# Reading a lysine-bearing loop: an antibody Fv against a VWA domain-containing protein

How does an antibody hold a loop that is greasy, flexible and charged all at once? The target is a VWA domain-containing protein from Bacteroidota. The site centres on a loop where prolines and a methionine sit beside a lysine, a glycine and a tyrosine. Around it lie an arginine and a second lysine, a glutamate, and a hydrophobic leucine-phenylalanine pair. A binder has to offer flat surfaces to the prolines, negative charge to the basic groups, and little bulk where space is short.

The structures and the binding outcomes here are all computed, none measured, so every verdict is a model's prediction.

The target sequence is: MRIILLLADTQGWLNEMGSQVIHSIQTAAKKLFSNKTYRLSVTAFAHIIERHYYKTLRHPGTGKFDVSLSEILQLIKDAATIDPQPMKGSVYFKRSLALSTAIGINKNGESSHTLTVISDEAGNIITAYPE

The starting Fv, with heavy and light variable domains, is: VH: QVQLQQSGAELMNPGASVKISCKSTGYTLTNNWMEWVKQRPGHGLEWMGEIYPKVGYINHNEKFKGKAIFTADASSNTAYMELSSLTSEDSAVYYCARIIYTIDTTSVYWGQGTLVTVSA VL: DVLMTQTPLSLPVSLGDQASISCRSSQTLLDELDKNLLEWYLQKPGQSPKLLIYKASNRSSGVPDRVSGSGSGTDFTLKISRVEAEDLGVYYCFQLLQTPDTFGGGTKLEIK

Structure prediction before any mutation:
Amino acid sequence: MRIILLLADTQGWLNEMGSQVIHSIQTAAKKLFSNKTYRLSVTAFAHIIERHYYKTLRHPGTGKFDVSLSEILQLIKDAATIDPQPMKGSVYFKRSLALSTAIGINKNGESSHTLTVISDEAGNIITAYPE
Amino acid sequence: QVQLQQSGAELMNPGASVKISCKSTGYTLTNNWMEWVKQRPGHGLEWMGEIYPKVGYINHNEKFKGKAIFTADASSNTAYMELSSLTSEDSAVYYCARIIYTIDTTSVYWGQGTLVTVSA
Amino acid sequence: DVLMTQTPLSLPVSLGDQASISCRSSQTLLDELDKNLLEWYLQKPGQSPKLLIYKASNRSSGVPDRVSGSGSGTDFTLKISRVEAEDLGVYYCFQLLQTPDTFGGGTKLEIK
């Protein structure tokens, strides 16, 4: 997949490709959750790159991954095994994956070893960032 | 229409335990939390903690960890708070509140409050 | 813990006046989804609290449009453009971003 948000012509590509699914995983649910899938769309991944990738400067003050895009995709895939927890203040759910190595900087400027993935109840990924 | 009915007032001896119930009736949606709030006479509101009944997920105010235990029975739409080792500082009105989220809105429904009085 | 500071503690008004209540948090209330997790409640004597405003600026159902919330980050304001008798009581701001959730100390809106 091309890194569309880093190119001048990304808007045309997003309009055509944005709803396509990069991966879809049936979760090994621990039973009490309403979602049984875990899906990353091109649009959600584009959002993650625009907001949370260290080479993208549009959103200062957010957590930033400092690993490669393929590593970010793999980290998001690895979080599929985490049972989602309901978030306060929203309809969304949160997965937190603890890691042995740093993956970037959180919004407080601290080195982060925790991936956070936010999804809706059906498992459609909304965003992900180092926390 | 969502309504919350709490159990009645309690007069308790020091060192005892009390269990307060909070029953929801009416239409309910997913993505809801049950909150517990303490209000001592002449004081403001104090958040004690919350439970997400569907999965039993709990967030505590550390001040009340060990004092208050939150449970829920999702099949009966009833949440419970148990207060242990009661002292006069536990004399208060205790509220439950149900928070319901949709994508566009937040709704909060409050119980009528349960007065707990701990004799000195 | 996030400290919520309300001012004033007491706000005497005449009916028809504009009222303004300030709430300041010790930490930002803006979440990772760019939502301010701040609420405003009104508690009338002998009653349970009632939600007025959620996410800093959205009116709850049934709240008249003379009641409004504004602000972002750490500084928030509740305004009532024309105070009516039904607006009297104690107003609380409330943050739910960081556990433990915390209320402000309250502002009593009362008649002069």

H: marks the heavy chain and L: the light chain; both are numbered sequentially, not by an antibody scheme. Each mutant is compared with the parent, the best design so far.

## L:Asp34→Gly

What is the expected affinity change for the L:Asp34→Gly mutant, in CDR-L1?

None to speak of is predicted, and the parent stays. L:Asp34 forms a salt bridge with target Arg51, while glycine has no side chain and makes no steady contact with the target. Perhaps this exposed charge pair adds little here.

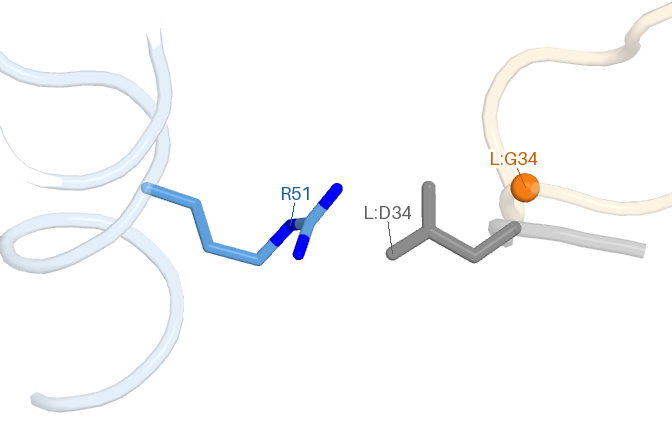
Close-up of L:Asp34→Gly, with the old side chain in gray, the new one in orange and target Arg51 in blue. These views use one predicted model apiece and draw its polar contacts as dashes; the discussion ignores those that don't recur across predictions.

## H:Val55→Leu

What does H:Val55→Leu, in CDR-H2, do to binding?

Nothing notable, by prediction; the parent is kept. Valine rests against target Leu32 and Phe33. Leucine leans on target Pro86 instead, and neighbouring H:Tyr57 gains a hydrogen bond to the backbone of target Pro84. A likely reading is that one hydrophobic contact simply replaces another.

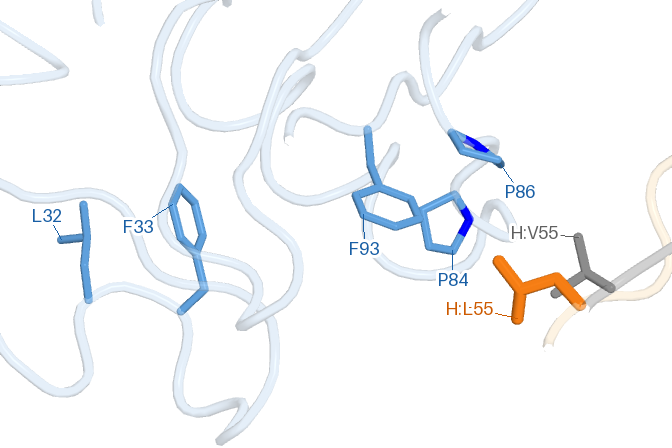
Close-up of H:Val55→Leu with target Leu32, Phe33, Pro84, Pro86 and Phe93.

## H:Tyr101→Lys

Indicate whether H:Tyr101→Lys, in CDR-H3, raises, lowers or preserves binding to the target.

It is predicted to lower it severely, so the parent remains. The tyrosine lies against target Gly89 and Ser90 and hydrogen-bonds to the backbone of Gly89. The model cannot place the lysine with confidence, so its new contacts are unknown. One plausible cost is a positive charge brought close to target Lys88.

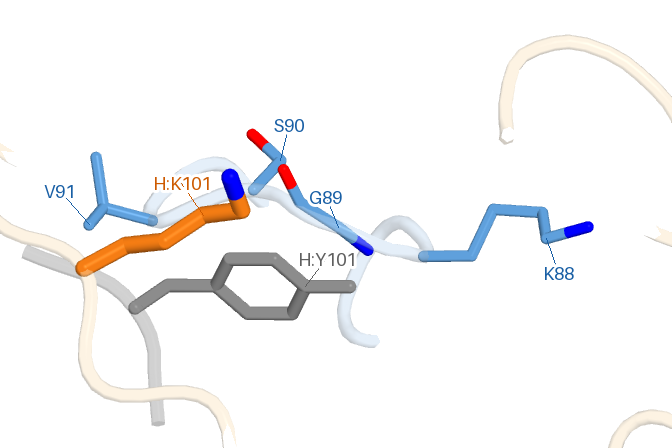
Close-up of H:Tyr101→Lys with target Lys88, Gly89, Ser90 and Val91.

## H:Ile103→Thr

How should the H:Ile103→Thr mutant, also changed in CDR-H3, be ranked against the parent in binding the target?

Level with it, according to the prediction, and the parent is unchanged. Isoleucine only grazes target Val91; threonine makes similarly light contact with Val91 and Tyr92. With so little contact at stake, the loss of greasy surface probably matters little.

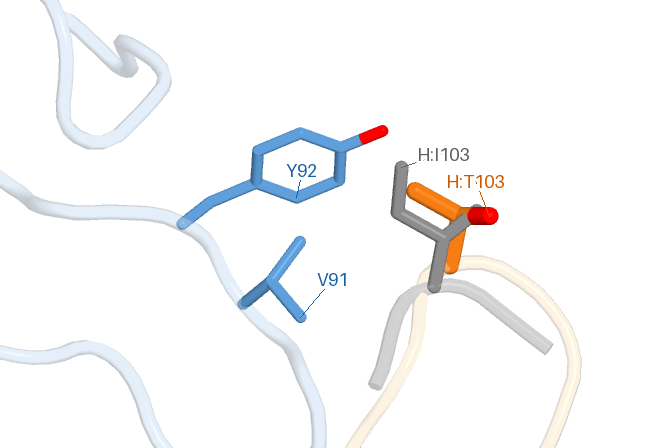
Close-up of H:Ile103→Thr with target Val91 and Tyr92.

## L:Leu96→Ile

State whether L:Leu96→Ile, in CDR-L3, is favourable or unfavourable for binding.

Favourable, the model predicts, and this mutant becomes the parent. Both side chains lightly touch target Lys88 and Gly89, and no contact is gained or lost. Leucine and isoleucine are equally greasy and differ only in where they branch, so shape may be the cause, but the contacts do not explain the gain.

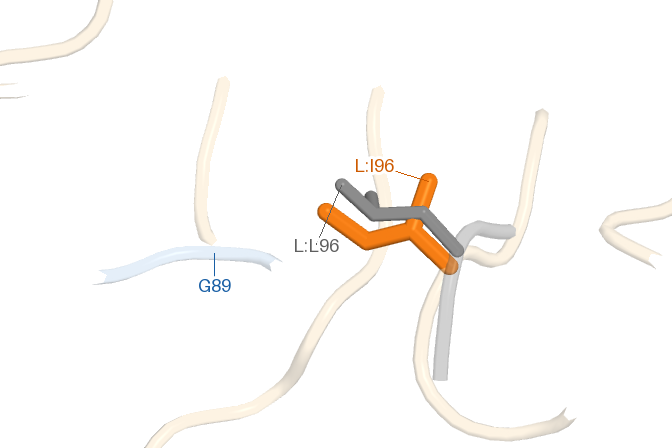
Close-up of L:Leu96→Ile with target Gly89.

## L:Asp34→Gly, in the current parent

Does L:Asp34→Gly leave binding intact when the parent carries L:Ile96?

No; this time weaker binding is predicted, and the parent stays. The contact change is the same as before: the salt bridge with target Arg51 disappears and nothing replaces it. Losing a charge pair is a reasonable explanation, but the earlier neutral result leaves the size of its contribution in doubt.

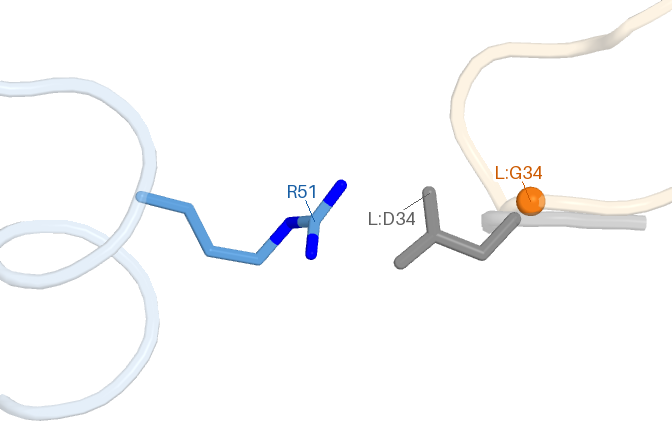
Close-up of L:Asp34→Gly in the L:Ile96 parent, with target Arg51.

## H:Tyr57→Trp

What is the expected affinity change for the H:Tyr57→Trp mutant, in CDR-H2?

A decrease is predicted, so the mutation is not carried forward. Tyrosine packs against target Gln85 and Pro86. Tryptophan keeps both and adds target Leu32, yet H:Val55 loses its packing on target Phe33 and H:Ile103 its packing on Val91. The larger ring system probably crowds its neighbours.

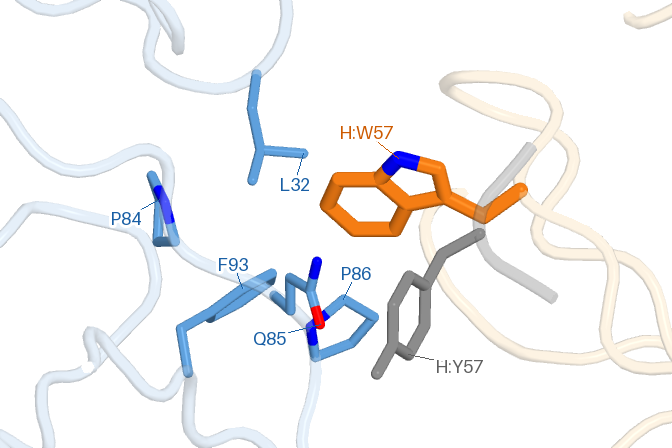
Close-up of H:Tyr57→Trp with target Leu32, Pro84, Gln85, Pro86 and Phe93.

## H:Tyr57→Phe

What does H:Tyr57→Phe, at the same CDR-H2 position, do to binding?

It is predicted to strengthen it, and the mutant becomes the parent. Phenylalanine keeps the packing on target Gln85 and Pro86. Elsewhere, H:Asn31 gains a hydrogen bond to target Glu121 and L:Glu32 packs on target Lys107, while H:Val55 lets go of Phe33. The ring seems to be what counts: phenylalanine retains it without the polar hydroxyl or tryptophan's extra bulk.

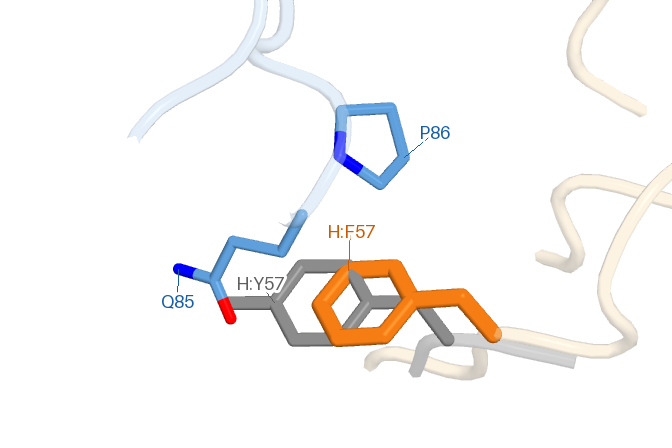
Close-up of H:Tyr57→Phe with target Gln85 and Pro86.

## L:Asp31→Gly

Indicate whether L:Asp31→Gly, in CDR-L1, raises, lowers or preserves binding to the target.

The prediction is that it lowers it, and the parent stands. The aspartate lightly touches target Lys107; glycine reaches nothing steadily. Next door, L:Glu32 gives up its packing on Lys107 and now sits near target Glu131, a like charge. Removing a negative charge from beside a lysine is the likely cost.

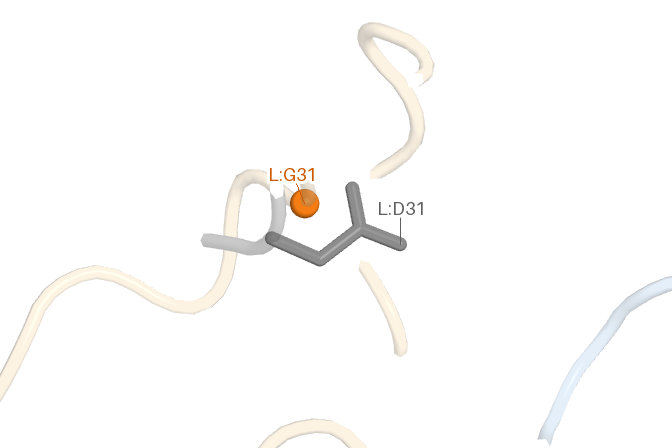
Close-up of L:Asp31→Gly, where no target residue is close enough to be drawn.

## H:Glu50→Trp

How should the H:Glu50→Trp mutant, in CDR-H2, be ranked against the parent in binding the target?

About level, on the model's estimate, so the parent is retained. Glutamate both packs on target Lys88 and forms a salt bridge with it. Tryptophan keeps the packing but not the charge pair, and H:Trp33 gains packing on target Met87. Broad aromatic contact may make up for the lost attraction.

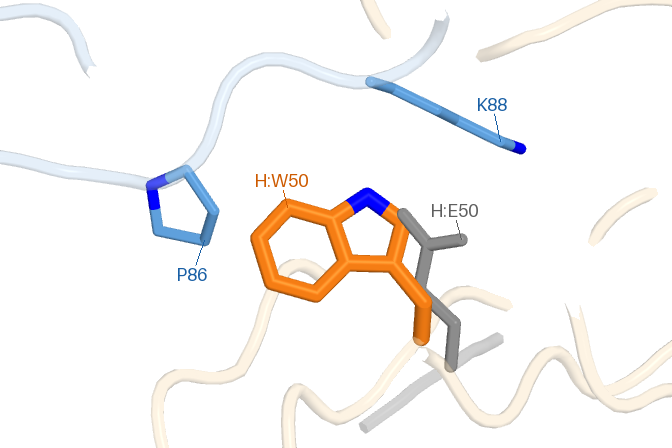
Close-up of H:Glu50→Trp with target Pro86 and Lys88.

## L:Asp101→Glu

State whether L:Asp101→Glu, in CDR-L3, is favourable or unfavourable for binding.

It is predicted to be favourable, and the mutant becomes the parent. Either acid forms a salt bridge with target Lys88. Around it, H:Val55 gains packing on target Pro86, while L:Leu30 loses a backbone hydrogen bond to target Lys107 and L:Glu32 its packing there. Glutamate's longer reach may suit the lysine better, though these mixed changes do not settle the matter.

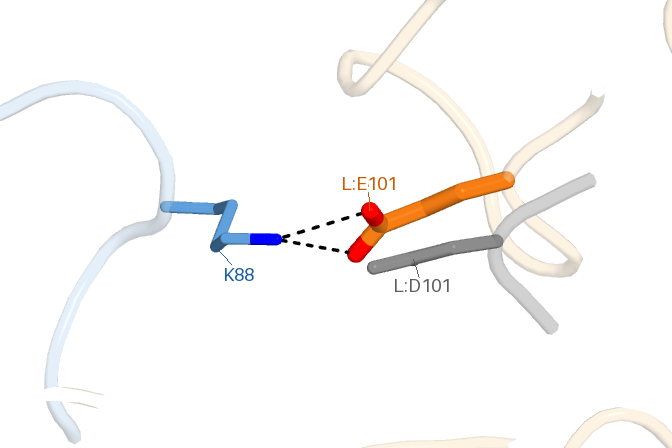
Close-up of L:Asp101→Glu with target Lys88.

## L:Glu32→Leu

Does L:Glu32→Leu, in CDR-L1, leave binding intact?

No, it is predicted to impair it, and the parent stays. The glutamate packs on target Tyr129, and its backbone hydrogen-bonds to target Arg51. Leucine still packs on Tyr129 and adds Lys94 and Glu131, but the backbone bond is gone. H:Lys54 gains packing on target Glu121, while H:Val55 loses Pro86. A greasy side chain is probably a poor match for these charged surroundings.

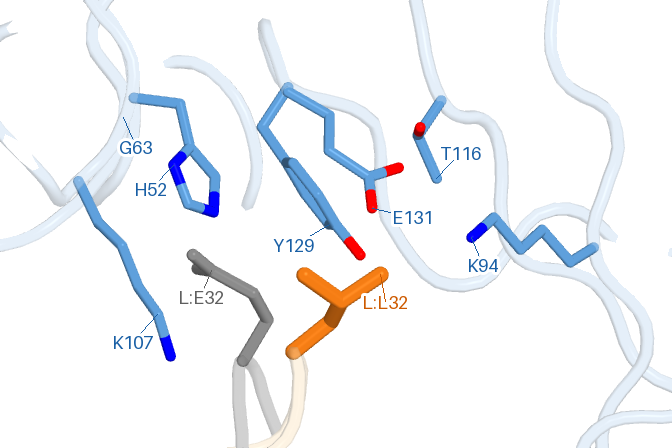
Close-up of L:Glu32→Leu with target His52, Gly63, Lys94, Lys107, Thr116, Tyr129 and Glu131.

## H:Ile103→Val

What is the expected affinity change for the H:Ile103→Val mutant, back in CDR-H3?

No real change is predicted, and the parent is kept. In this parent the isoleucine packs on target Val91; the shorter valine only skims it. Like the threonine mutant, this suggests that the position contributes modestly.

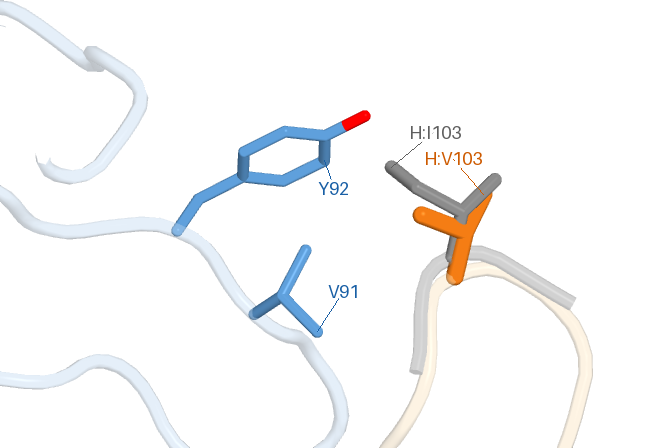
Close-up of H:Ile103→Val with target Val91 and Tyr92.

## L:Leu37→Trp

What does L:Leu37→Trp, in CDR-L1, do to binding?

It is predicted to weaken it drastically, so the parent is unchanged. Leucine merely brushes target Lys88, whereas tryptophan packs on Gly89. L:Glu32 also gains a hydrogen bond to the backbone of target Gly63 and packing on Lys107. Against that, L:Leu33 loses Tyr92 and L:Lys55 loses its hydrogen bond to the backbone of Gly89. The added bulk probably displaces these neighbours.

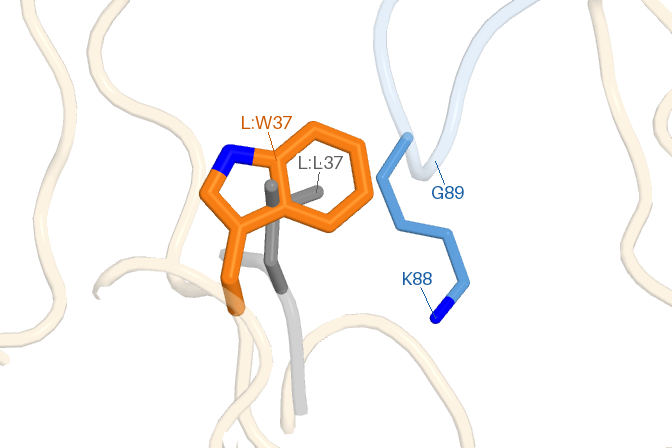
Close-up of L:Leu37→Trp with target Lys88 and Gly89.

## The design that emerges

The overall best design combines L:Leu96→Ile, H:Tyr57→Phe and L:Asp101→Glu. It is predicted to bind far better than the start, and the model is moderately confident in its interface.

The final sequence is: VH: QVQLQQSGAELMNPGASVKISCKSTGYTLTNNWMEWVKQRPGHGLEWMGEIYPKVGFINHNEKFKGKAIFTADASSNTAYMELSSLTSEDSAVYYCARIIYTIDTTSVYWGQGTLVTVSA VL: DVLMTQTPLSLPVSLGDQASISCRSSQTLLDELDKNLLEWYLQKPGQSPKLLIYKASNRSSGVPDRVSGSGSGTDFTLKISRVEAEDLGVYYCFQILQTPETFGGGTKLEIK

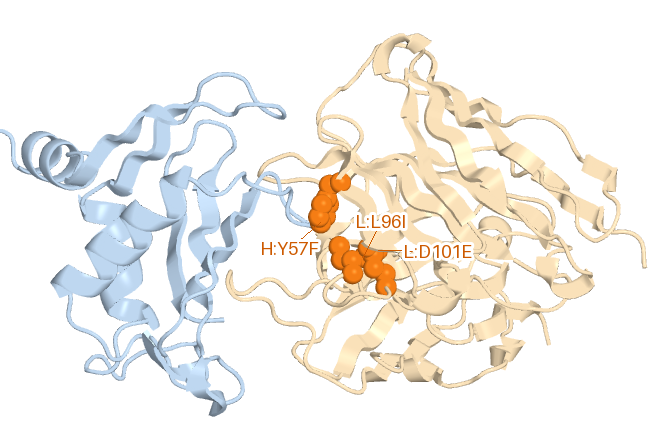
The whole final complex, with the target in pale blue, the binder in pale orange, and the side chains that differ from the start as orange spheres.

## What this target wants from a binder

The predictions favor negative charge around target Lys88. At L:101 both acids pair with it, and glutamate is preferred. H:Glu50 pairs with it too, but tryptophan is tolerated there, so that position can work through charge or through aromatic packing.

Against target Gln85 and Pro86, H:57 favors a flat ring of moderate size: phenylalanine over tyrosine, and tyrosine over tryptophan. H:Tyr101 is best kept, since lysine there is strongly disfavored. Isoleucine is preferred to leucine at L:96, for reasons the contacts leave open.

In CDR-L1, the predictions favor keeping the acids at L:31 and L:32, near the target's basic residues. L:Asp34 is a less certain case, because its loss looks neutral in one parent and harmful in another. H:55 accepts valine or leucine, and H:103 accepts isoleucine, valine or threonine, so these seem to be places with some freedom.

Above all, avoid bulk that costs neighbouring contacts. Tryptophan gains contacts of its own at both H:57 and L:37, yet both mutants are predicted to bind less well. H:Trp33, H:Tyr52 and H:Lys54 also touch the target in the final model, on Pro86 and Lys88, on Pro86, and on Glu121 respectively, but no mutation tests them, so their importance remains open.